# An antibody Fv against the Pam3 plug gp18 domain

The starting design is an antibody Fv that sits over an arginine-rich loop of its target, a cyanophage baseplate Pam3 plug gp18 domain-containing protein from Alcaligenaceae.

Target sequence: MRQIPLSLDPNQSLGVVLGGQNCKIRLAQRSTGLYLDLFVNDAPVVQSVLCRDRVKIVRGEHLGFVGELVFIDRFGRLDPDYSGLTGRFALVYIEAHEL

Starting design: VH: EVQLVQSGAEVKKPGASVKVSCKASGYTFTKYGIHWVRQAPGQGLEWIGYIDPGKGTATYARKFQGRVTMTADTSTSTVYMELSSLRSEDTAVYYCARNPEYFSPSFAYWGQGTLVTVSS VL: DVQVTQSPSSLSASVGDRVTITCRSSQSLSELDIFNDLSWYLHKPGKAPQLLIYEASNRASGVPDRFSGSGSGTDFTLTISSLQPEDFATYYCQQLWDDTITFGQGTKVEIK

Modelled complex:
């Protein structure tokens, strides 16, 4: 497992290499929760996925992404929000062989 | 080294309140949550709730909702748990505990415990 | 709320014995969640509990190799491969479900 560093911004975008894949992740905080977009080589894989604690974000290798993304609440099982993205709520990449 | 040091034993009458302190050291206080767990005589472990010390926000077990308040003082790296409307069945050893460095909602570090006795 | 039940409630064993304790959850812990949020603790009178196993099978730092955990879904097991005199204690499983933490009722391990 590998933690992806985030900022406390309610709207952020970052580039990251995950399992040899050139990824872009966008996060947007809305009133109903934190939402994630994933792009691999500039192609969308998932968009506007509601992030929930310990729930798979991508859910399928056929979507052009090898591995999985998940948020983890390090204190309990609260769903993530932007104000905890540098500590309490960790975005984690899980490699396919770890699933 | 991570340490959690709790306040001393308390003796209370029914209907009173108790406030137990848990002073943290050896780590960044606001980076980890603090949980409270108790054990009454002859009973198992019982989770009370936790606090996010950085935000001062807490989650309480349903059984304790309305009777427990958790607070944090970042200037002293101290968490407090206050239990009100005490009954004899609240007699227990109260522990504070911290989440681990790894991704688990378990309790890797514990305070020494505080005996609270509620007697008529 | 999810309930957890440990078995047995108590047992007596000799030094060197293999001891097995089970924890059963009223609901599965592992479906769309890829984590087994079940932990095991050792607790002795007058001392704070000690974390032994986290996420069903991972030993906590400093825990001897004789302690191992296994299981998924609703059924989980703590095994002590060769019981030592210092292993006399009460053992608890702990789970997290729906932002609620629940301990099993405990298993008291007594040395014969």
């Amino acid at each position: 497992m590998r933690q992806i560093p985030l900022s406390l911004d309610p709207n952020q975008s970052l580039g990251v290499v995950l399992g040899g894949q050139n990824c872009k992740i966008r996060l947007a905080q809305r009133s109903t929760g934190l939402y994630l977009d994933l792009f691999v080589n500039d192609a969308p894989v998932v968009q506007s996925v509601l992030c929930r604690d310990r729930v798979k974000i991508v859910r399928g290798e056929h979507l052009g992404f090898v591995g999985e993304l998940v948020f983890i609440d390090r204190f309990g099982r609260l769903d993530p929000d932007y104000s905890g993205l540098t500590g309490r709520f960790a975005l984690v990449y899980i490699e396919a062989h770890e699933l | 080294e991570v340490q959690l040091v709790q306040s001393g034993a308390e003796v209370k009458k029914p209907g009173a309140s108790v406030k137990v302190s848990c002073k943290a050291s050896g780590y960044t206080f606001t980076k980890y949550g603090i949980h409270w767990v108790r054990q009454a005589p002859g009973q198992g472990l019982e989770w009370i709730g936790y606090i996010d010390p950085g935000k001062g926000t807490a989650t309480y077990a349903r059984k304790f909702q309305g009777r427990v308040t958790m607070t944090a003082d970042t200037s002293t790296s101290t968490v407090y748990m206050e239990l009100s409307s005490l009954r004899s069945e609240d007699t227990a050893v109260y522990y504070c505990a911290r989440n681990p460095e790894y991704f688990s909602p378990s309790f890797a570090y514990w305070g020494q415990g505080t005996l609270v006795t509620v007697s008529s | 709320d999810v309930q957890v039940t440990q078995s047995p409630s108590s047992l007596s064993a000799s030094v060197g014995d293999r001891v097995t304790i089970t924890c059963r959850s009223s609901q599965s812990l592992s479906e769309l969640d890829i984590f087994n949020d079940l932990s095991w603790y050792l607790h002795k009178p007058g001392k704070a509990p000690q974390l032994l196993i986290y996420e069903a099978s991972n030993r906590a730092s400093g825990v001897p190799d004789r302690f191992s955990g296994s299981g998924s879904g609703t059924d989980f097991t703590l095994t002590i491969s060769s019981l030592q005199p210092e292993d006399f204690a009460t053992y608890y499983c702990q789970q997290l479900w729906d932002d609620t933490i629940t301990f099993g009722q405990g298993t008291k391990v007594e040395i014969k």

Residues are numbered sequentially along each chain, with HC and LC marking the antibody's heavy and light chains. Every structure and every effect on binding here is a computational prediction, not a measurement.

The heavy chain surrounds target Phe75: HC His35 hydrogen-bonds to its backbone, while HC Tyr50 and Asp52 lie against it and also engage target Arg88. The light chain gathers acidic residues around target Arg54 and Arg77. Alongside, HC Phe103, LC Ile34 and LC Phe35 cover a hydrophobic strand surface that includes target Ile72, Val92 and Ile94.

## The CDR3 loops and their neighbours

The first step pairs HC E101P in CDR-H3 with LC I101W in CDR-L3, and the modelled interface improves. Proline, which has no amide hydrogen, gives up the glutamate's backbone hydrogen bond to target Arg74. The tryptophan, however, reaches target Gly76, where isoleucine makes no lasting contact. HC Pro105 also settles against target Arg54, and HC Lys31 no longer crowds the positive charge of Arg74. The credit cannot be divided, and both mutations enter the working design.

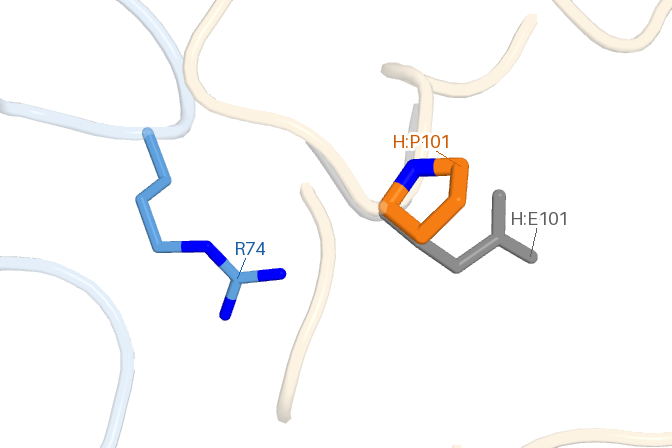
HC E101P beside target Arg74, with the old side chain gray, the new one orange and the target blue. In every panel, a dashed line is a polar contact in that particular model; only those that persist from model to model count as bonds in the text.

Next come HC K31N and F103Y with LC L32F and L96N, and predicted affinity is about unchanged. HC position 31, in CDR-H1, keeps its backbone bond to target Arg74. HC Tyr103 stays on the hydrophobic patch and bonds to the backbone of target Gln3. LC Asn96 trades packing against target Arg77 for a backbone hydrogen bond, while LC Phe32 remains peripheral. Gains and losses may cancel, and the set is not kept.

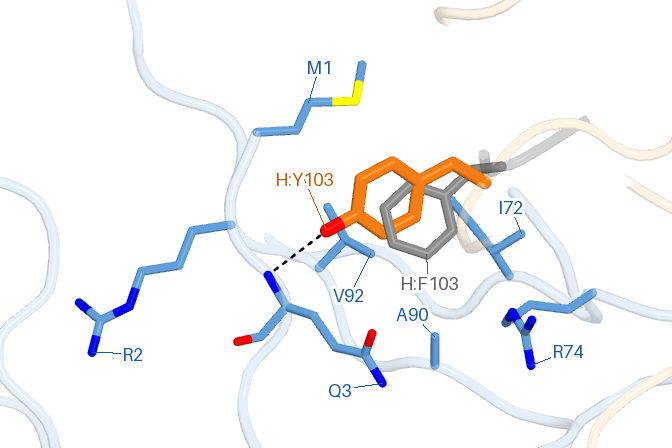
HC F103Y among target Met1, Gln3, Ile72, Arg74 and Val92.

LC L96N alone, in CDR-L3, scores above the working design. Leucine rests against target Arg77, whereas asparagine hydrogen-bonds to it through its own backbone. HC Tyr50 gains target Gly76 and HC Phe103 gains target Met1 and Arg54, though some other packing is lost. Since the new bond uses the main chain, the polar side chain probably helps indirectly, by letting the loop settle beside the arginine. This mutation is carried forward.

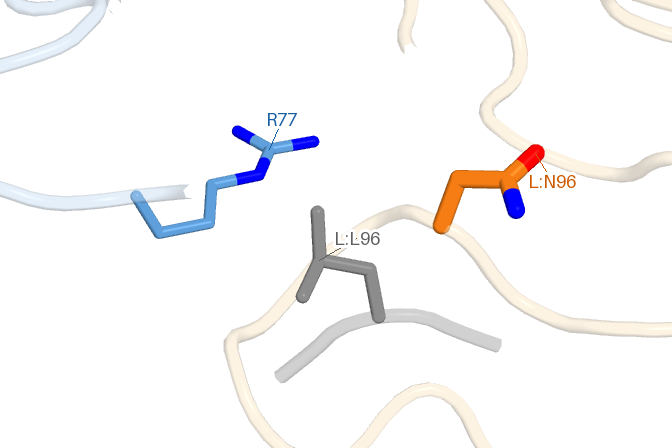
LC L96N next to target Arg77.

With LC E31Y in CDR-L1 and LC W101V in CDR-L3, the modelled interaction gets weaker. Tyrosine preserves the packing against target Arg54 but cannot replace the glutamate's salt bridge to Arg77. Valine loses the tryptophan's contact with target Gly76. Either loss could account for the drop, and neither mutation stays.

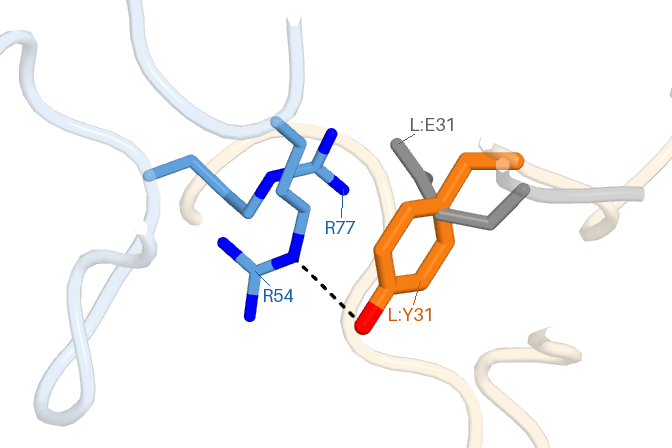
LC E31Y with target Arg54 and Arg77.

HC F103Y by itself scores level with the working design. Both rings cover target Met1, Ile72 and Val92, with the same backbone bond to Arg54. The patch seems indifferent to the added hydroxyl, and phenylalanine remains.

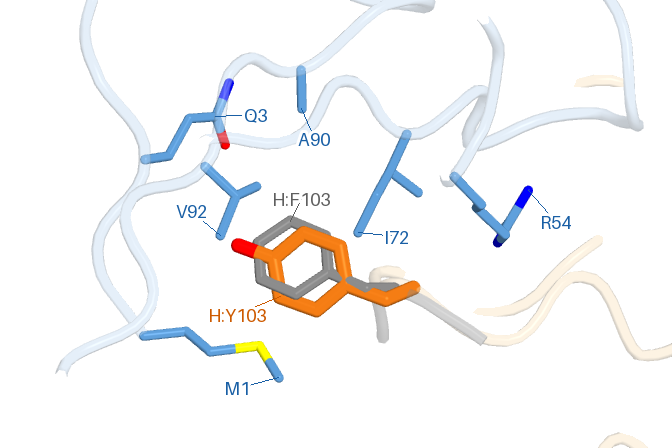
HC F103Y against target Met1, Arg54, Ile72 and Val92.

## CDR-L1 and the edges of the site

Combining HC K31D with LC L32Y, D98W and D99S makes predicted affinity far lower. LC Leu32 lies against target Arg54, Lys56 and Val70, which the tyrosine only grazes. In CDR-L3, serine gives up the packing of LC Asp99 against target Arg77, and the salt bridge from LC Glu31 disappears too. HC position 31 and LC position 98 are marginal before and after. Removing two acids near an arginine is a plausible cause, though not an isolated one. The set is dropped.

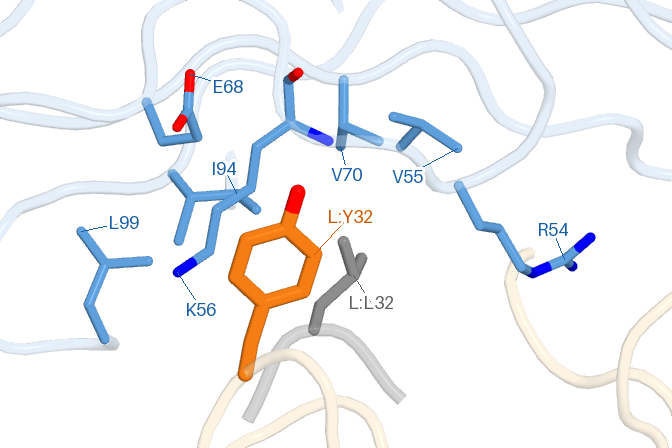
LC L32Y near target Arg54, Val55, Lys56 and Val70.

The next step brings HC H35R and K55Y together with LC I34R and N96W, and the modelled interface deteriorates sharply. LC position 34 leaves target Ile94 and Leu99 and puts a positive charge near target Arg52 and Arg77. In CDR-H2, HC Tyr55 loses the lysine's salt bridge to target Asp81. LC Trp96 replaces the backbone bond to Arg77 with packing, while HC Arg35 keeps the bond to target Phe75. Poorer charge matching probably contributes, and all four are discarded.

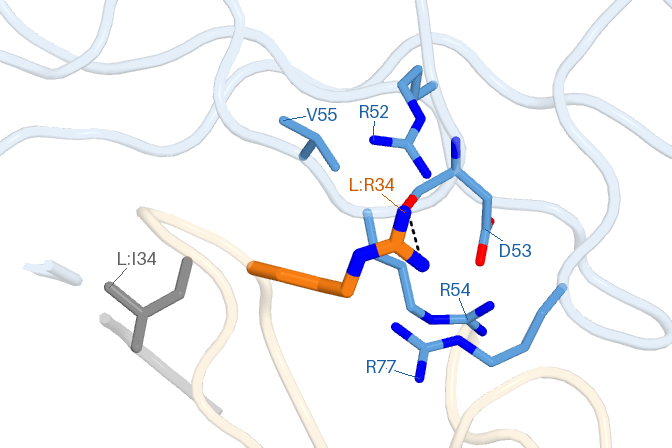
LC I34R near target Arg52, Asp53, Arg54 and Arg77, with the old binder laid onto the new pose.

HC G33F with LC D33E scores far below the working design. Beforehand, HC Gly33 in CDR-H1 just brushes target Phe75, and LC Asp33 forms a salt bridge with target Lys56. The variant cannot be placed reliably, so its contacts are unknown. A ring may simply not fit where the glycine sits.

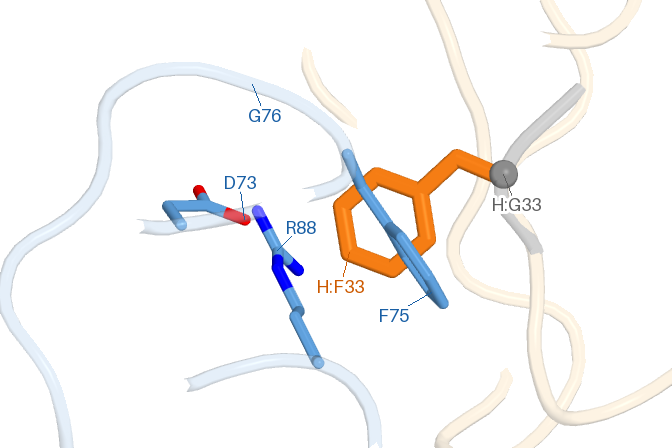
HC G33F laid onto the earlier pose, near target Asp73, Phe75, Gly76 and Arg88.

LC L32Y on its own leaves predicted affinity about the same. Tyrosine keeps target Arg54 and exchanges Lys56 and Val70 for Val55, while LC Asp37 and Glu55 gain salt bridges to Arg54. Leucine stays, but this tolerance suggests that the earlier fall involving L32Y depends on its companion mutations.

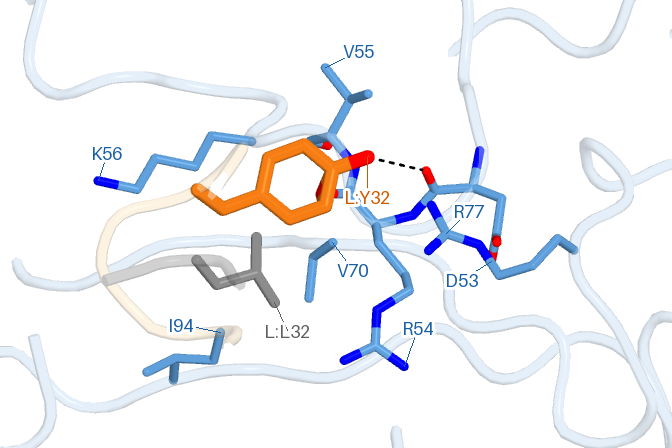
LC L32Y beside target Arg54, Val55, Lys56 and Val70.

## Around target Phe75 and the flanking surfaces

With HC G33N and D52G, the modelled interaction gets much weaker. In the working design, HC Asp52 of CDR-H2 touches target Phe75 and pairs with Arg88, and glycine has no side chain for either job. Asparagine meanwhile adds bulk at HC position 33. No dependable pose emerges to tell these explanations apart, and the pair is set aside.

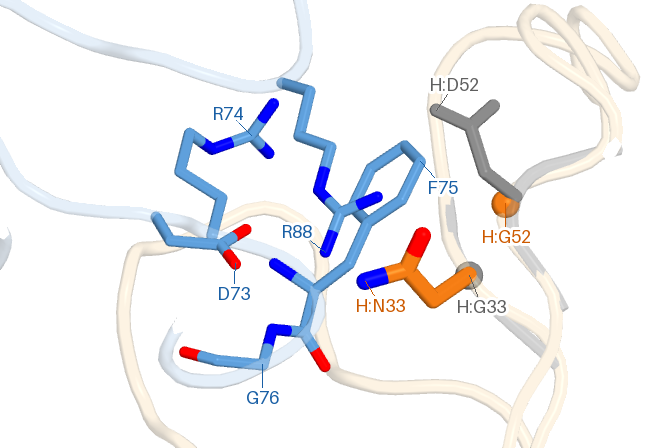
HC D52G and G33N laid onto the earlier pose, around target Phe75 and Arg88.

HC Y32P, H35L and Y50W, joined by LC D37A, score far below the working design. HC Tyr32 hardly meets the target, but the other three original residues make polar contacts: HC His35 with the target's Phe75 backbone, HC Tyr50 with its Arg88, and LC Asp37 with its Arg77. Disrupting that network could explain the result, as could proline distorting CDR-H1. The variant's placement is too uncertain to say.

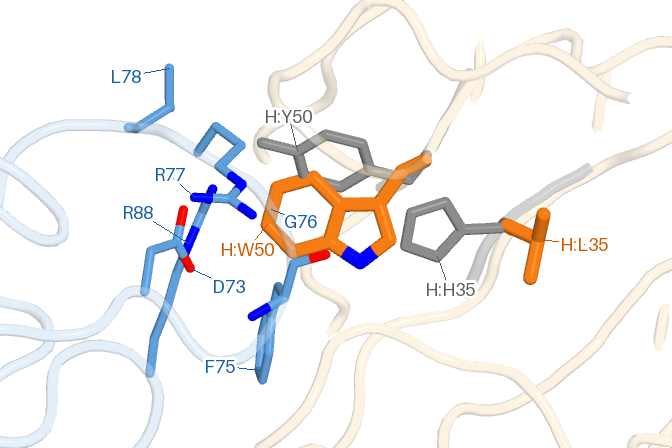
HC Y50W and H35L laid onto the earlier pose, near target Phe75, Gly76, Arg77 and Arg88.

In CDR-H3, HC F103K plus P105W makes predicted affinity much lower. Lysine loses the ring's contacts with target Met1, Ile72 and Val92, as one might expect of a charge offered to a hydrophobic patch. Tryptophan finds no stable contact where proline skims the surface. Losing the ring is a likely cause, although the two mutations are not separated.

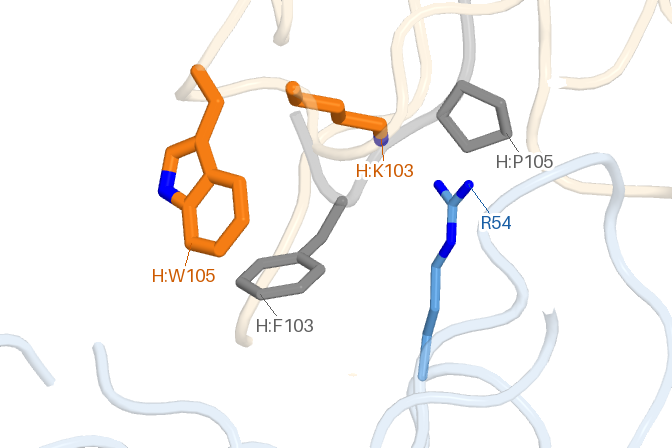
HC F103K and P105W with target Arg54, the old binder laid onto the new pose.

After the single mutation HC Y50H, the modelled interface deteriorates. Tyrosine spans target Phe75 and Gly76 and hydrogen-bonds to Arg88, whereas histidine scarcely reaches any of them. HC Asn99 also loses its packing against Phe75. The length of the tyrosine appears to matter, and it is retained.

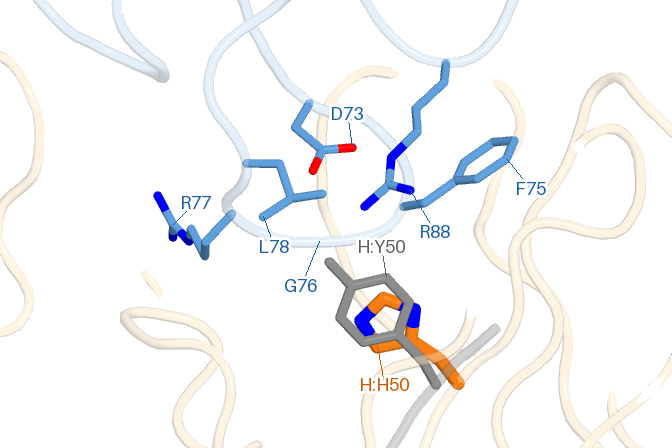
HC Y50H facing target Phe75, Gly76 and Arg88.

HC G33L alone scores far below the working design. There is no trustworthy pose to inspect, but here the effect belongs to one position. Every variant that replaces this glycine fares similarly, suggesting that it leaves room for target Phe75 or allows a backbone shape the loop needs.

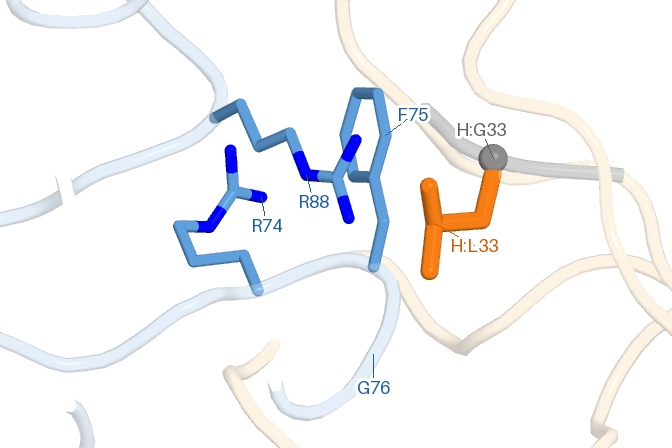
HC G33L laid onto the earlier pose, beside target Arg74, Phe75, Gly76 and Arg88.

With HC Y32M, K55R and P101V plus LC L32Q, the modelled interaction gets stronger. LC Gln32 adds hydrogen bonds with target Lys56, where leucine offers only packing. HC Arg55 keeps the salt bridge to target Asp81 and exchanges a bond to Ser83 for contact with Phe89, despite approaching the like-charged Arg88. HC Met32 and Val101 contribute little direct contact, but nearby HC Lys31, Asn99 and Pro100 gain contacts with target Arg74 or Phe75, perhaps through loop adjustment. All four mutations are kept, and none can be credited alone.

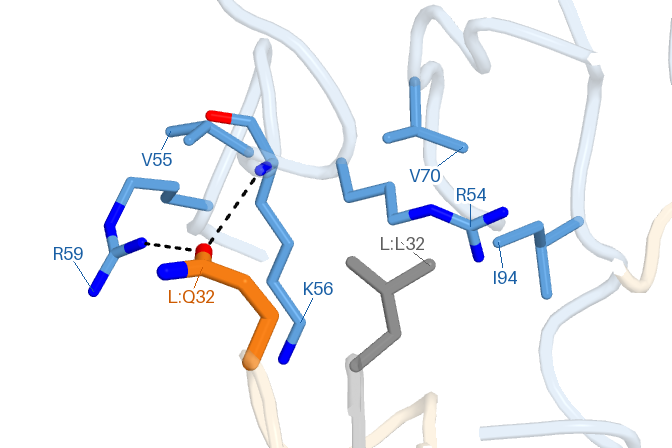
LC L32Q beside target Arg54, Val55, Lys56 and Val70.

## The whole interface

The best design scores far above the start and has a confidently predicted interface. It differs from the start by HC Y32M, K55R and E101V and by LC L32Q, L96N and I101W.

Final design: VH: EVQLVQSGAEVKKPGASVKVSCKASGYTFTKMGIHWVRQAPGQGLEWIGYIDPGRGTATYARKFQGRVTMTADTSTSTVYMELSSLRSEDTAVYYCARNPVYFSPSFAYWGQGTLVTVSS VL: DVQVTQSPSSLSASVGDRVTITCRSSQSLSEQDIFNDLSWYLHKPGKAPQLLIYEASNRASGVPDRFSGSGSGTDFTLTISSLQPEDFATYYCQQNWDDTWTFGQGTKVEIK

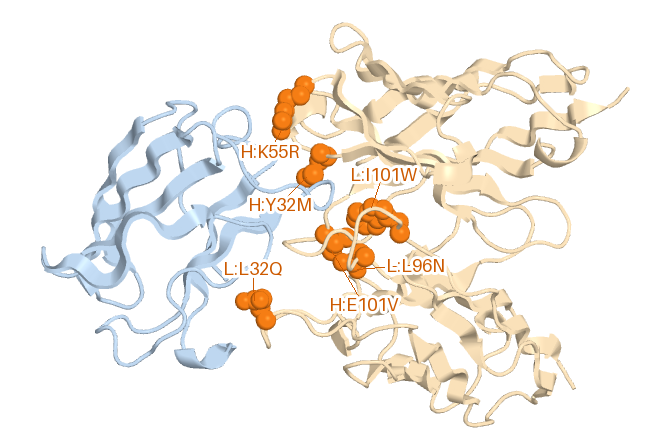
The final complex, with the target pale blue, the binder pale orange and side chains that differ from the start as orange spheres.

The predictions favor a binder that encloses the target loop from Arg74 to Arg77. Around target Phe75 and Arg88, that means glycine at HC 33 and tyrosine at HC 50, both supported by single mutations. HC His35 and Asp52 complete this site, though they are changed only in combinations. The hydrophobic strands suit an aromatic ring at HC 103, either phenylalanine or tyrosine, and nonpolar side chains at LC 34 and 35.

Near target Arg77, the predictions favor asparagine at LC 96 and, less directly, acids at LC 31, 37 and 99. The best combination also has tryptophan at LC 101 over target Gly76, a hydrogen-bonding glutamine at LC 32, and a positive side chain at HC 55 facing target Asp81. They argue against adding bulk at HC 33, shortening HC 50, putting charges on the hydrophobic patch, or stripping acids from around the target's arginines.